The target is a bacterial VapC45 PIN-like domain-containing protein.

Target sequence: MKPPEPFTWFVDRSLGRKIVLDLRAAGFHVEEHADHFAHNALDAEWLGEAGRRGWVVLTKDKAVRRNALELAAILTAEVACFSLGAGNLKSEQMAQAFITARRRMEKALRRFDPAMTASVTVTGHVRVLMAASQLLAQPRDIK

Starting minibinder: MEEESSEERRREREEFIRMLEEMIERLARAADAAKDDEERQYYLELLIIVILILRAARRGGNFREAFDFFMRLFRNQ

Co-folded model of the target and the binder:
Amino acid sequence: MKPPEPFTWFVDRSLGRKIVLDLRAAGFHVEEHADHFAHNALDAEWLGEAGRRGWVVLTKDKAVRRNALELAAILTAEVACFSLGAGNLKSEQMAQAFITARRRMEKALRRFDPAMTASVTVTGHVRVLMAASQLLAQPRDIK
Amino acid sequence: MEEESSEERRREREEFIRMLEEMIERLARAADAAKDDEERQYYLELLIIVILILRAARRGGNFREAFDFFMRLFRNQ
């Protein structure tokens, strides 16, 4: 089942907490990891809960794009996960990337069911990397 | 009477789900250990198929079809 609109954006630990204020100011409905999970909660635990709640995950964890074990955890939890590709960005720049990408992320969420991963560039472009419901193992740009 | 059969079906479904979760982990590890992009793609495609079977098994409505499909797919390996 697709995440309910308006979408709830879940900010994981990798993005930190400062980004939350900027996203909320831009109109995102944001939940953050620290409010719901122990600092050391296992990925399977909080991903599973995010999936059950229909949350959309925002992260900068590069493993979700390169590590099949992490990818499998996301797809098995039936979660949509958008990973920021660039490192060493300030919180403000990370927020701006997601803000710029919002329309494209929402387009992907409406097109693919939530068992998917996608990347987000610093300029707000979105590429769906894998989506279980589409048997998609090759990247697809969202225009 | 029906209660025993229903409990047995639930137990079989839960065991199948655990088996699928273990297979998913093994396929993901195989993809990460792949020698080249072709082999990695092969394991990723299998991984997605098993994840779809897992989703069907969790929903309950297609458990027997999902189980039968899984057995045909992996018994011929």

All structures and binding outcomes here were predicted computationally, not measured.

## Design 1

Introducing L44F/L47Y/I51V caused a steep decline in predicted binding. The binder's L44, L47 and I51, all in helix 2, had rested against target M130, A72 and L75, respectively. The variant had no reliable pose, perhaps because two rings and a shorter valine fitted that hydrophobic surface poorly.

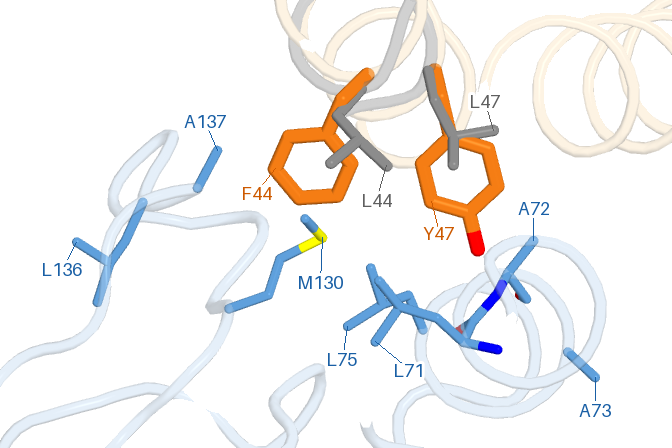
L44F/L47Y overlaid on the earlier pose near target A72 and M130, with old side chains gray, new ones orange and target residues blue. Dashes in these pictures mark polar contacts in a single prediction; the description keeps to bonds found in a majority of the models.

## Design 2

Predicted affinity after R40Y/A66E/F69Y was about unchanged, so the baseline stayed. Binder position 40 traded a hydrogen bond to target R66's backbone for packing against that residue, while the helix 3 mutations made no steady contact. The pose shifted, gaining a contact with target L136 but losing some with M130 and A132.

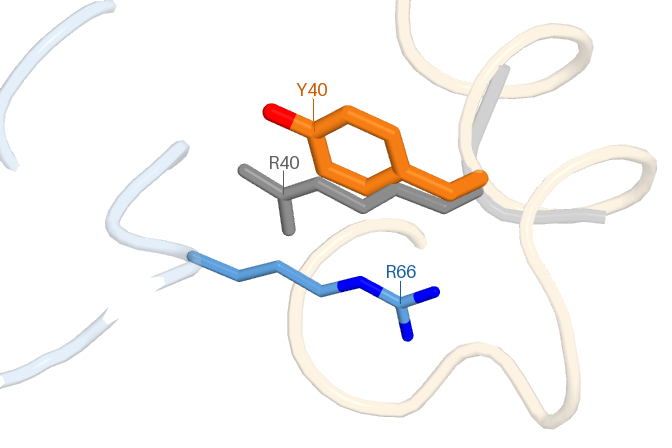
R40Y beside target R66, with the old binder overlaid on the new pose.

## Design 3

As a variant of the baseline, Q41M/L44W was a much weaker predicted binder, with no dependable pose. Binder Q41 had only grazed target A137 and Q138, while L44 lay against M130. As in design 1, a ring at position 44 may have been too bulky.

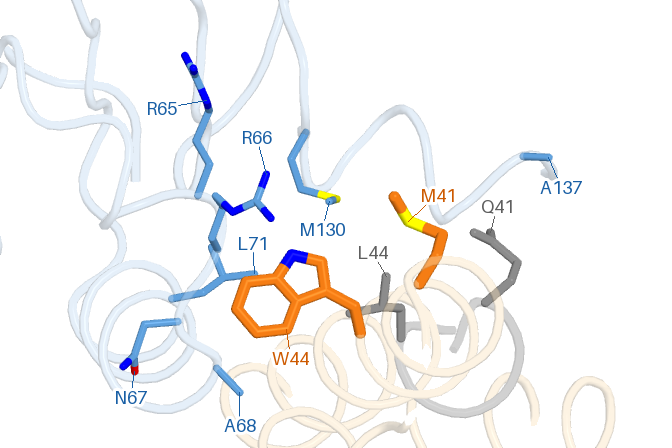
Q41M/L44W near target L71, M130 and A137.

## Design 4

With Q41S/I48L/R55Y came an improvement in predicted binding, and this became the baseline. Binder R55 had formed salt bridges with target E78 and D113. Y55 instead hydrogen-bonded to L75's backbone and nestled against L75, E78 and A132.

Binder S41 made no steady contact, and L48 merely brushed target L75, giving up isoleucine's contacts with M130, A132, L135 and A137. Tyrosine, which offers both a broad ring and a hydrogen bond, plausibly outweighed those losses, though it was not tested alone.

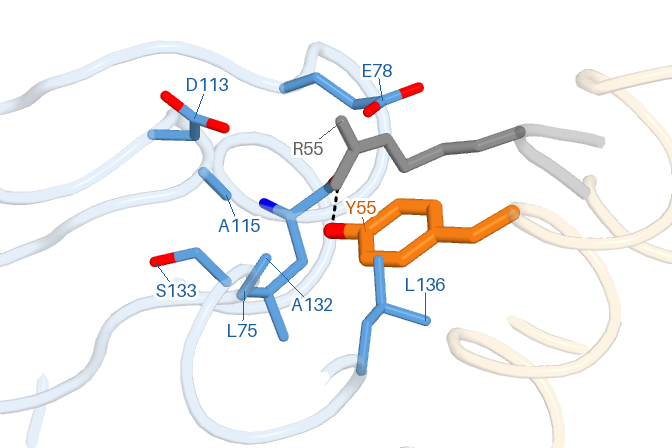
R55Y among target L75, E78, D113 and A132.

## Design 5

Modelled affinity after D32G/R40N/R58A fell sharply, and no credible pose emerged. All three binder residues had hydrogen-bonded to the target's backbone: D32 at A68 and L69, R40 at R66, and R58 at T76. R58 also paired with target E78. Shorter side chains probably could not replace these anchors.

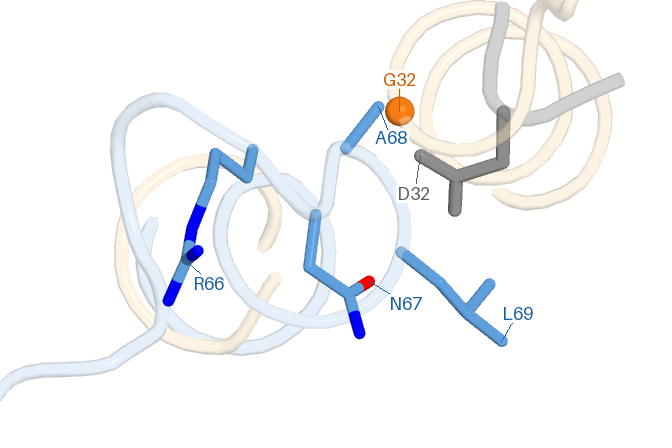
D32G overlaid on the earlier pose near target N67, A68 and L69.

## Design 6

L48V/Y55L/R58Q made a far weaker predicted binder, without a trustworthy pose. Binder L48 had contributed little contact, so the likelier costs were Y55's hold on target L75 and R58's salt bridge to E78. Leucine has no hydroxyl, and glutamine no charge.

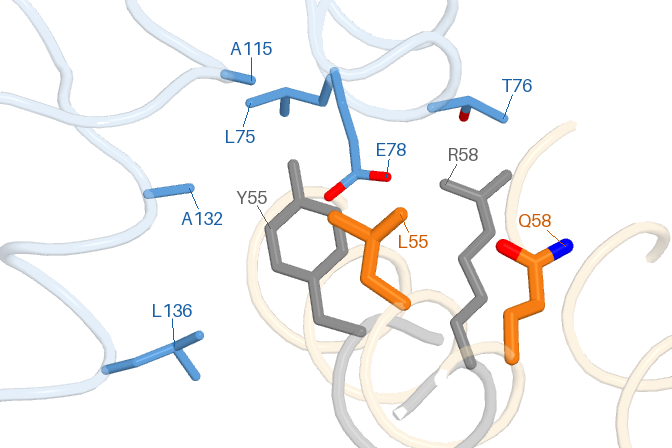
Y55L/R58Q near target L75, T76 and E78.

## Design 7

Introducing E3G/Y55L/F69H brought a large drop in predicted binding. Binder L55 still met target E78, but lost tyrosine's hydrogen bond and its packing with L75 and A132. Positions 3 and 69 had no steady target contacts before or after, which points toward Y55L, although effects on the binder's fold remain possible.

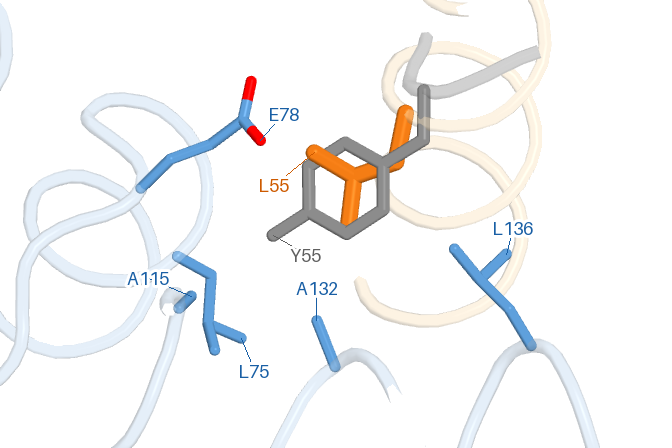
Y55L near target L75, E78 and A132.

## Design 8

Predicted affinity after E25V/R58Q was greatly reduced, with no convincing pose. Binder E25 had only skimmed target L69, whereas R58 engaged both T76 and E78. This further suggested that position 58 needs arginine's reach and charge.

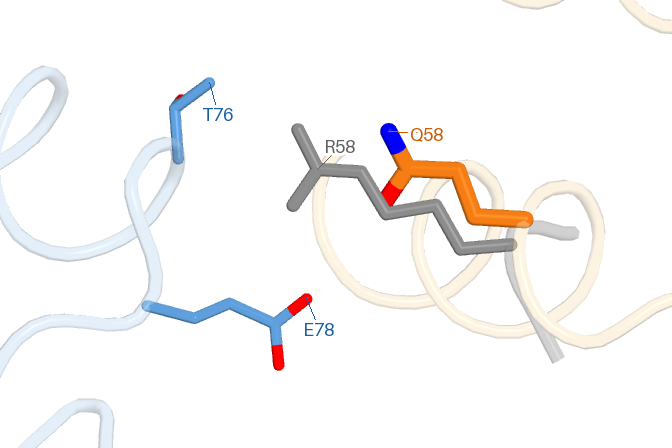
R58Q overlaid on the earlier pose beside target T76 and E78.

## Design 9

Against the baseline, E21D/I24L/L52M was a much poorer predicted binder and could not be placed reliably. Binder E21 and I24 had lightly touched target T76, I24 also grazed A72, and L52 leaned on L135. These contacts do not explain why such conservative mutations cost so much.

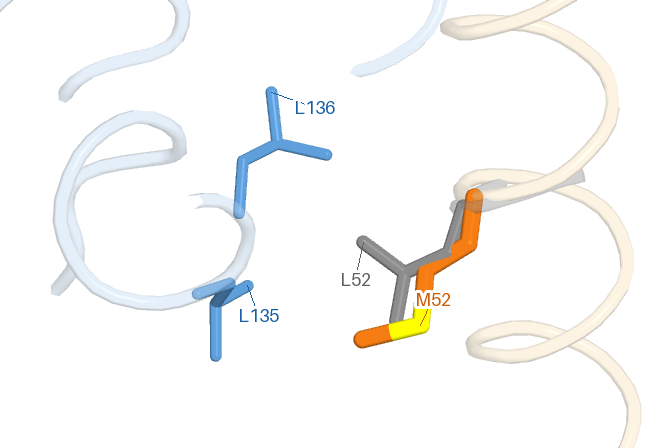
L52M overlaid on the earlier pose near target L135 and L136.

## Design 10

A28F/R29I/I51L produced a severe decline in modelled binding and left the pose uncertain. In binder helix 1, A28 had sat against target A68 and L69, and R29 against L69; in helix 2, I51 met L75. Phenylalanine may have overfilled a space suited to alanine.

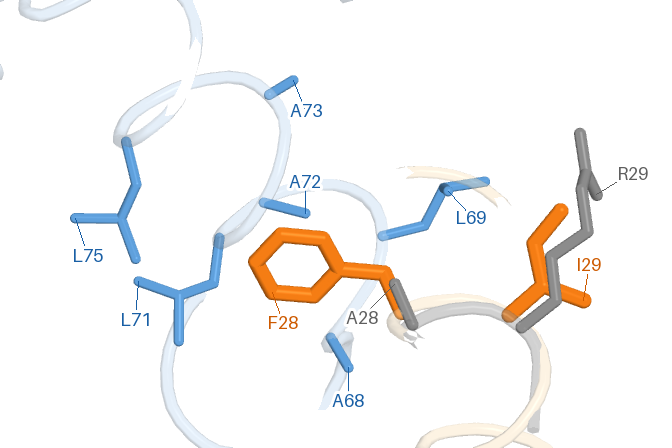
A28F/R29I overlaid on the earlier pose near target A68 and L69.

## Design 11

Expected affinity after E21I/R29N was far lower, with no well-defined pose. Binder E21 had made only glancing contact with target T76. R29 had lain against L69, and asparagine may be too short to supply the same nonpolar surface.

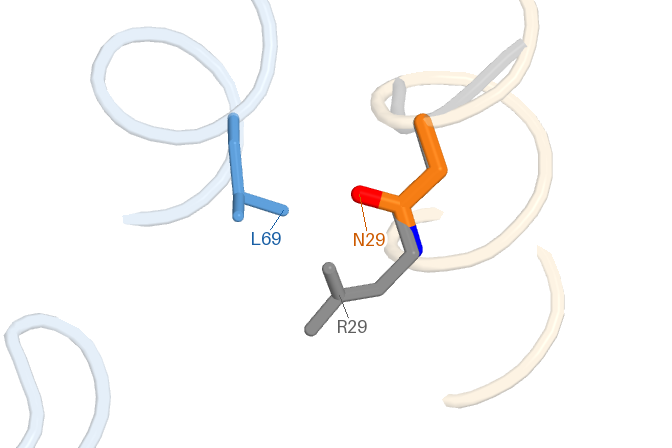
R29N overlaid on the earlier pose beside target L69.

## Design 12

R40Y/A66E was a stronger predicted binder and became the baseline. Binder Y40 again swapped a backbone hydrogen bond for packing against target R66, while binder E66 made no steady contact. Binder D37 gained a salt bridge to R66, possibly helped by the removal of a nearby positive charge.

Design 2 had included both mutations without benefit, but it also carried F69Y and lacked design 4's changes, so context seemed to matter.

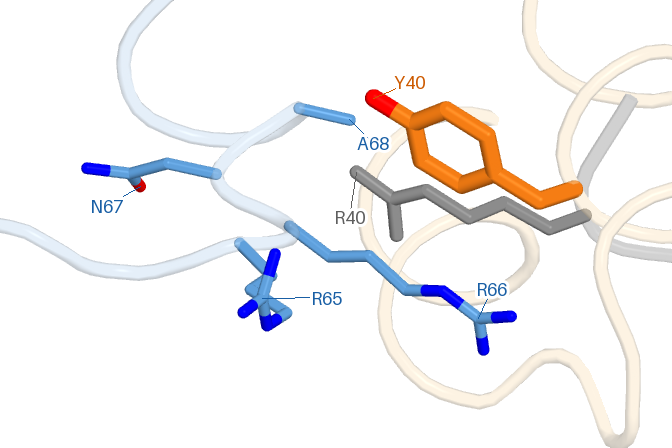
R40Y near target R65, R66, N67 and A68.

## Design 13

Introducing L44M/E66Y gave no real shift in predicted binding, and neither mutation was kept. Binder L44 had only brushed target L71; M44 brushed L71 and A68, and Y66 grazed R140. Binder Y55 gained contact with target L136. Flexible methionine seemed tolerable at this now peripheral position.

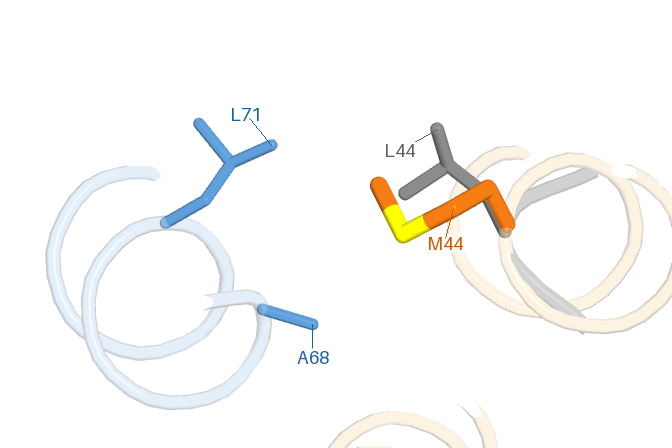
L44M near target A68 and L71.

## Design 14

Computed affinity after A31E/D36V dropped steeply, and the pose was unresolved. Binder A31 had sat just within reach of target A68, where glutamate may have been crowded. D36 had no steady target contact, but valine could have distorted its loop.

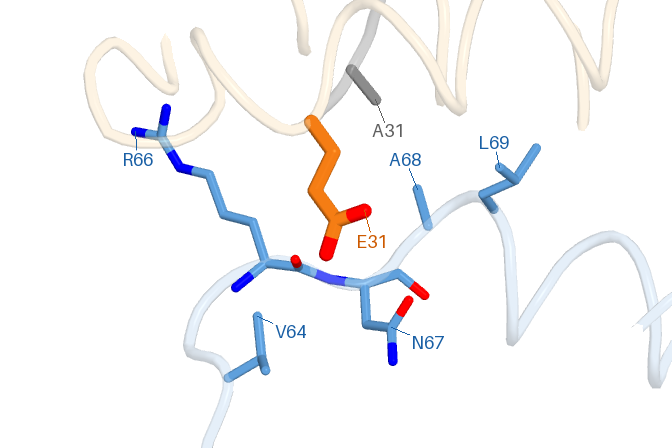
A31E overlaid on the earlier pose near target N67 and A68.

## Design 15

As a variant of the baseline, E25I/A28F/Y40F was a far weaker predicted binder, and its pose shifted. Binder F28 kept target L69 but exchanged A68 for D43, A44 and A73, while I25 drifted from L69 toward A44. F40 left target R66 for R65, A68 and L69.

Despite new contacts, binder D32 lost its hold on target N67 and A68. The bulk at position 28 may have pushed helix 1 out of place.

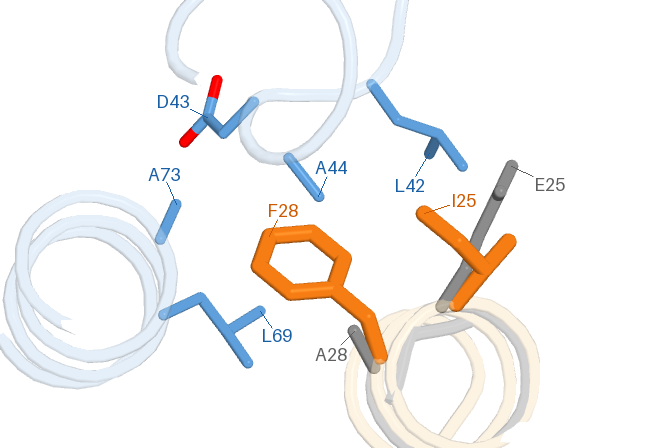
E25I/A28F near target D43, A44 and L69, with the old binder overlaid on the new pose.

## Design 16

With A34D/Y55A came a large decline in predicted binding. Binder loop position 34 had no steady contact either way. A55 scarcely reached target E78 and lost L75 and A132, and binder R58's salt bridge also disappeared. New packing elsewhere apparently could not replace the tyrosine.

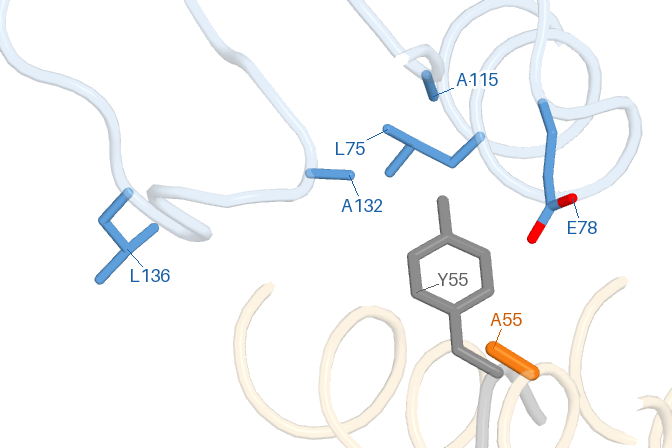
Y55A near target L75, E78 and A132.

## Design 17

Predicted affinity after E21Q/A28S/L47A was much reduced. Binder Q21 lost a faint contact with target T76, S28 kept only a light touch on A68, and A47 no longer reached A72. Although binder I51 picked up A72, the smaller or more polar side chains probably left this hydrophobic patch poorly covered.

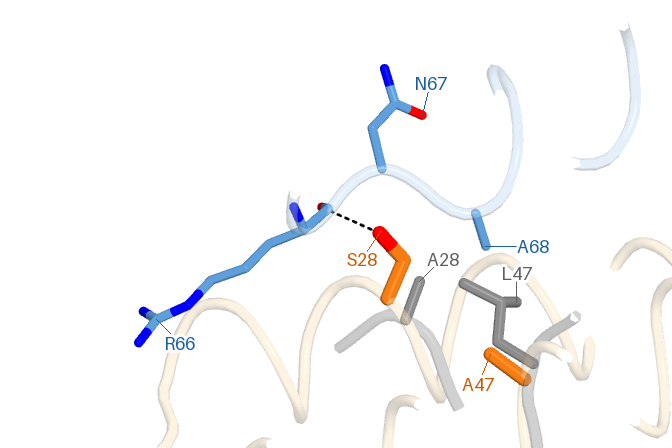
A28S/L47A near target R66, N67 and A68, with the old binder overlaid on the new pose.

## Design 18

L52R/N62D/F69Y was a stronger predicted binder and was kept. Binder L52 had rested on target L135 and L136. R52 retained L135, reached P139 and hydrogen-bonded to Q138, while Y55 took up L136. Binder E21 and I24 also settled against target T76 and A72, respectively.

With binder D62 and Y69 making no steady contact, arginine's greasy stem and polar tip are the likeliest explanation, though L52R was not isolated.

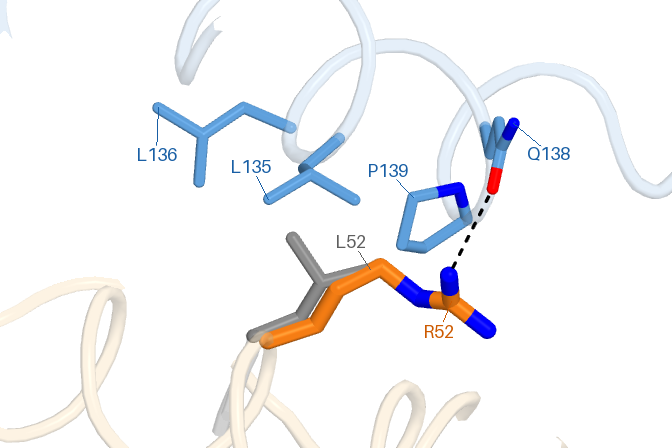
L52R among target L135, L136, Q138 and P139.

## What this target wants

Design 18 was the best overall, with a confidently modelled interface and far better predicted binding than the start. It carried R40Y/Q41S/I48L/L52R/R55Y/N62D/A66E/F69Y.

Final minibinder: MEEESSEERRREREEFIRMLEEMIERLARAADAAKDDEEYSYYLELLLIVIRILYAARRGGDFREEFDYFMRLFRNQ

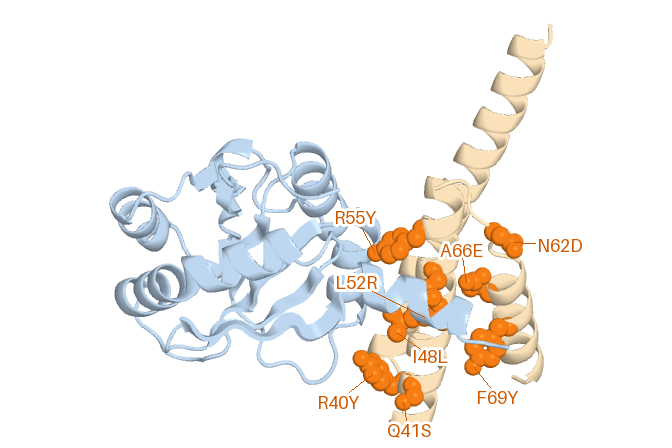
The final complex, with the target pale blue, the binder pale orange and side chains that differ from the start as orange spheres.

The predictions favor a snug hydrophobic center: binder A28 against target A68 and L69, R29's long stem along L69, I24 and L47 on A72, I51 on L75, and L54 on T76.

At one end, they favor acidic binder residues, with D32 bonding to the target's N67–L69 backbone and D37 pairing with R65 and R66, beside an aromatic Y40. At the other, they favor tyrosine at binder position 55 for target L75, arginines at 58 and 59 for E78, and a long, polar-tipped side chain at 52 for L135, Q138 and P139.

Since mutations came in groups, the warnings are inferences. The predictions argue against rings at binder positions 28 and 44, shortening R29, D32 or L47, and replacing Y55 or R58.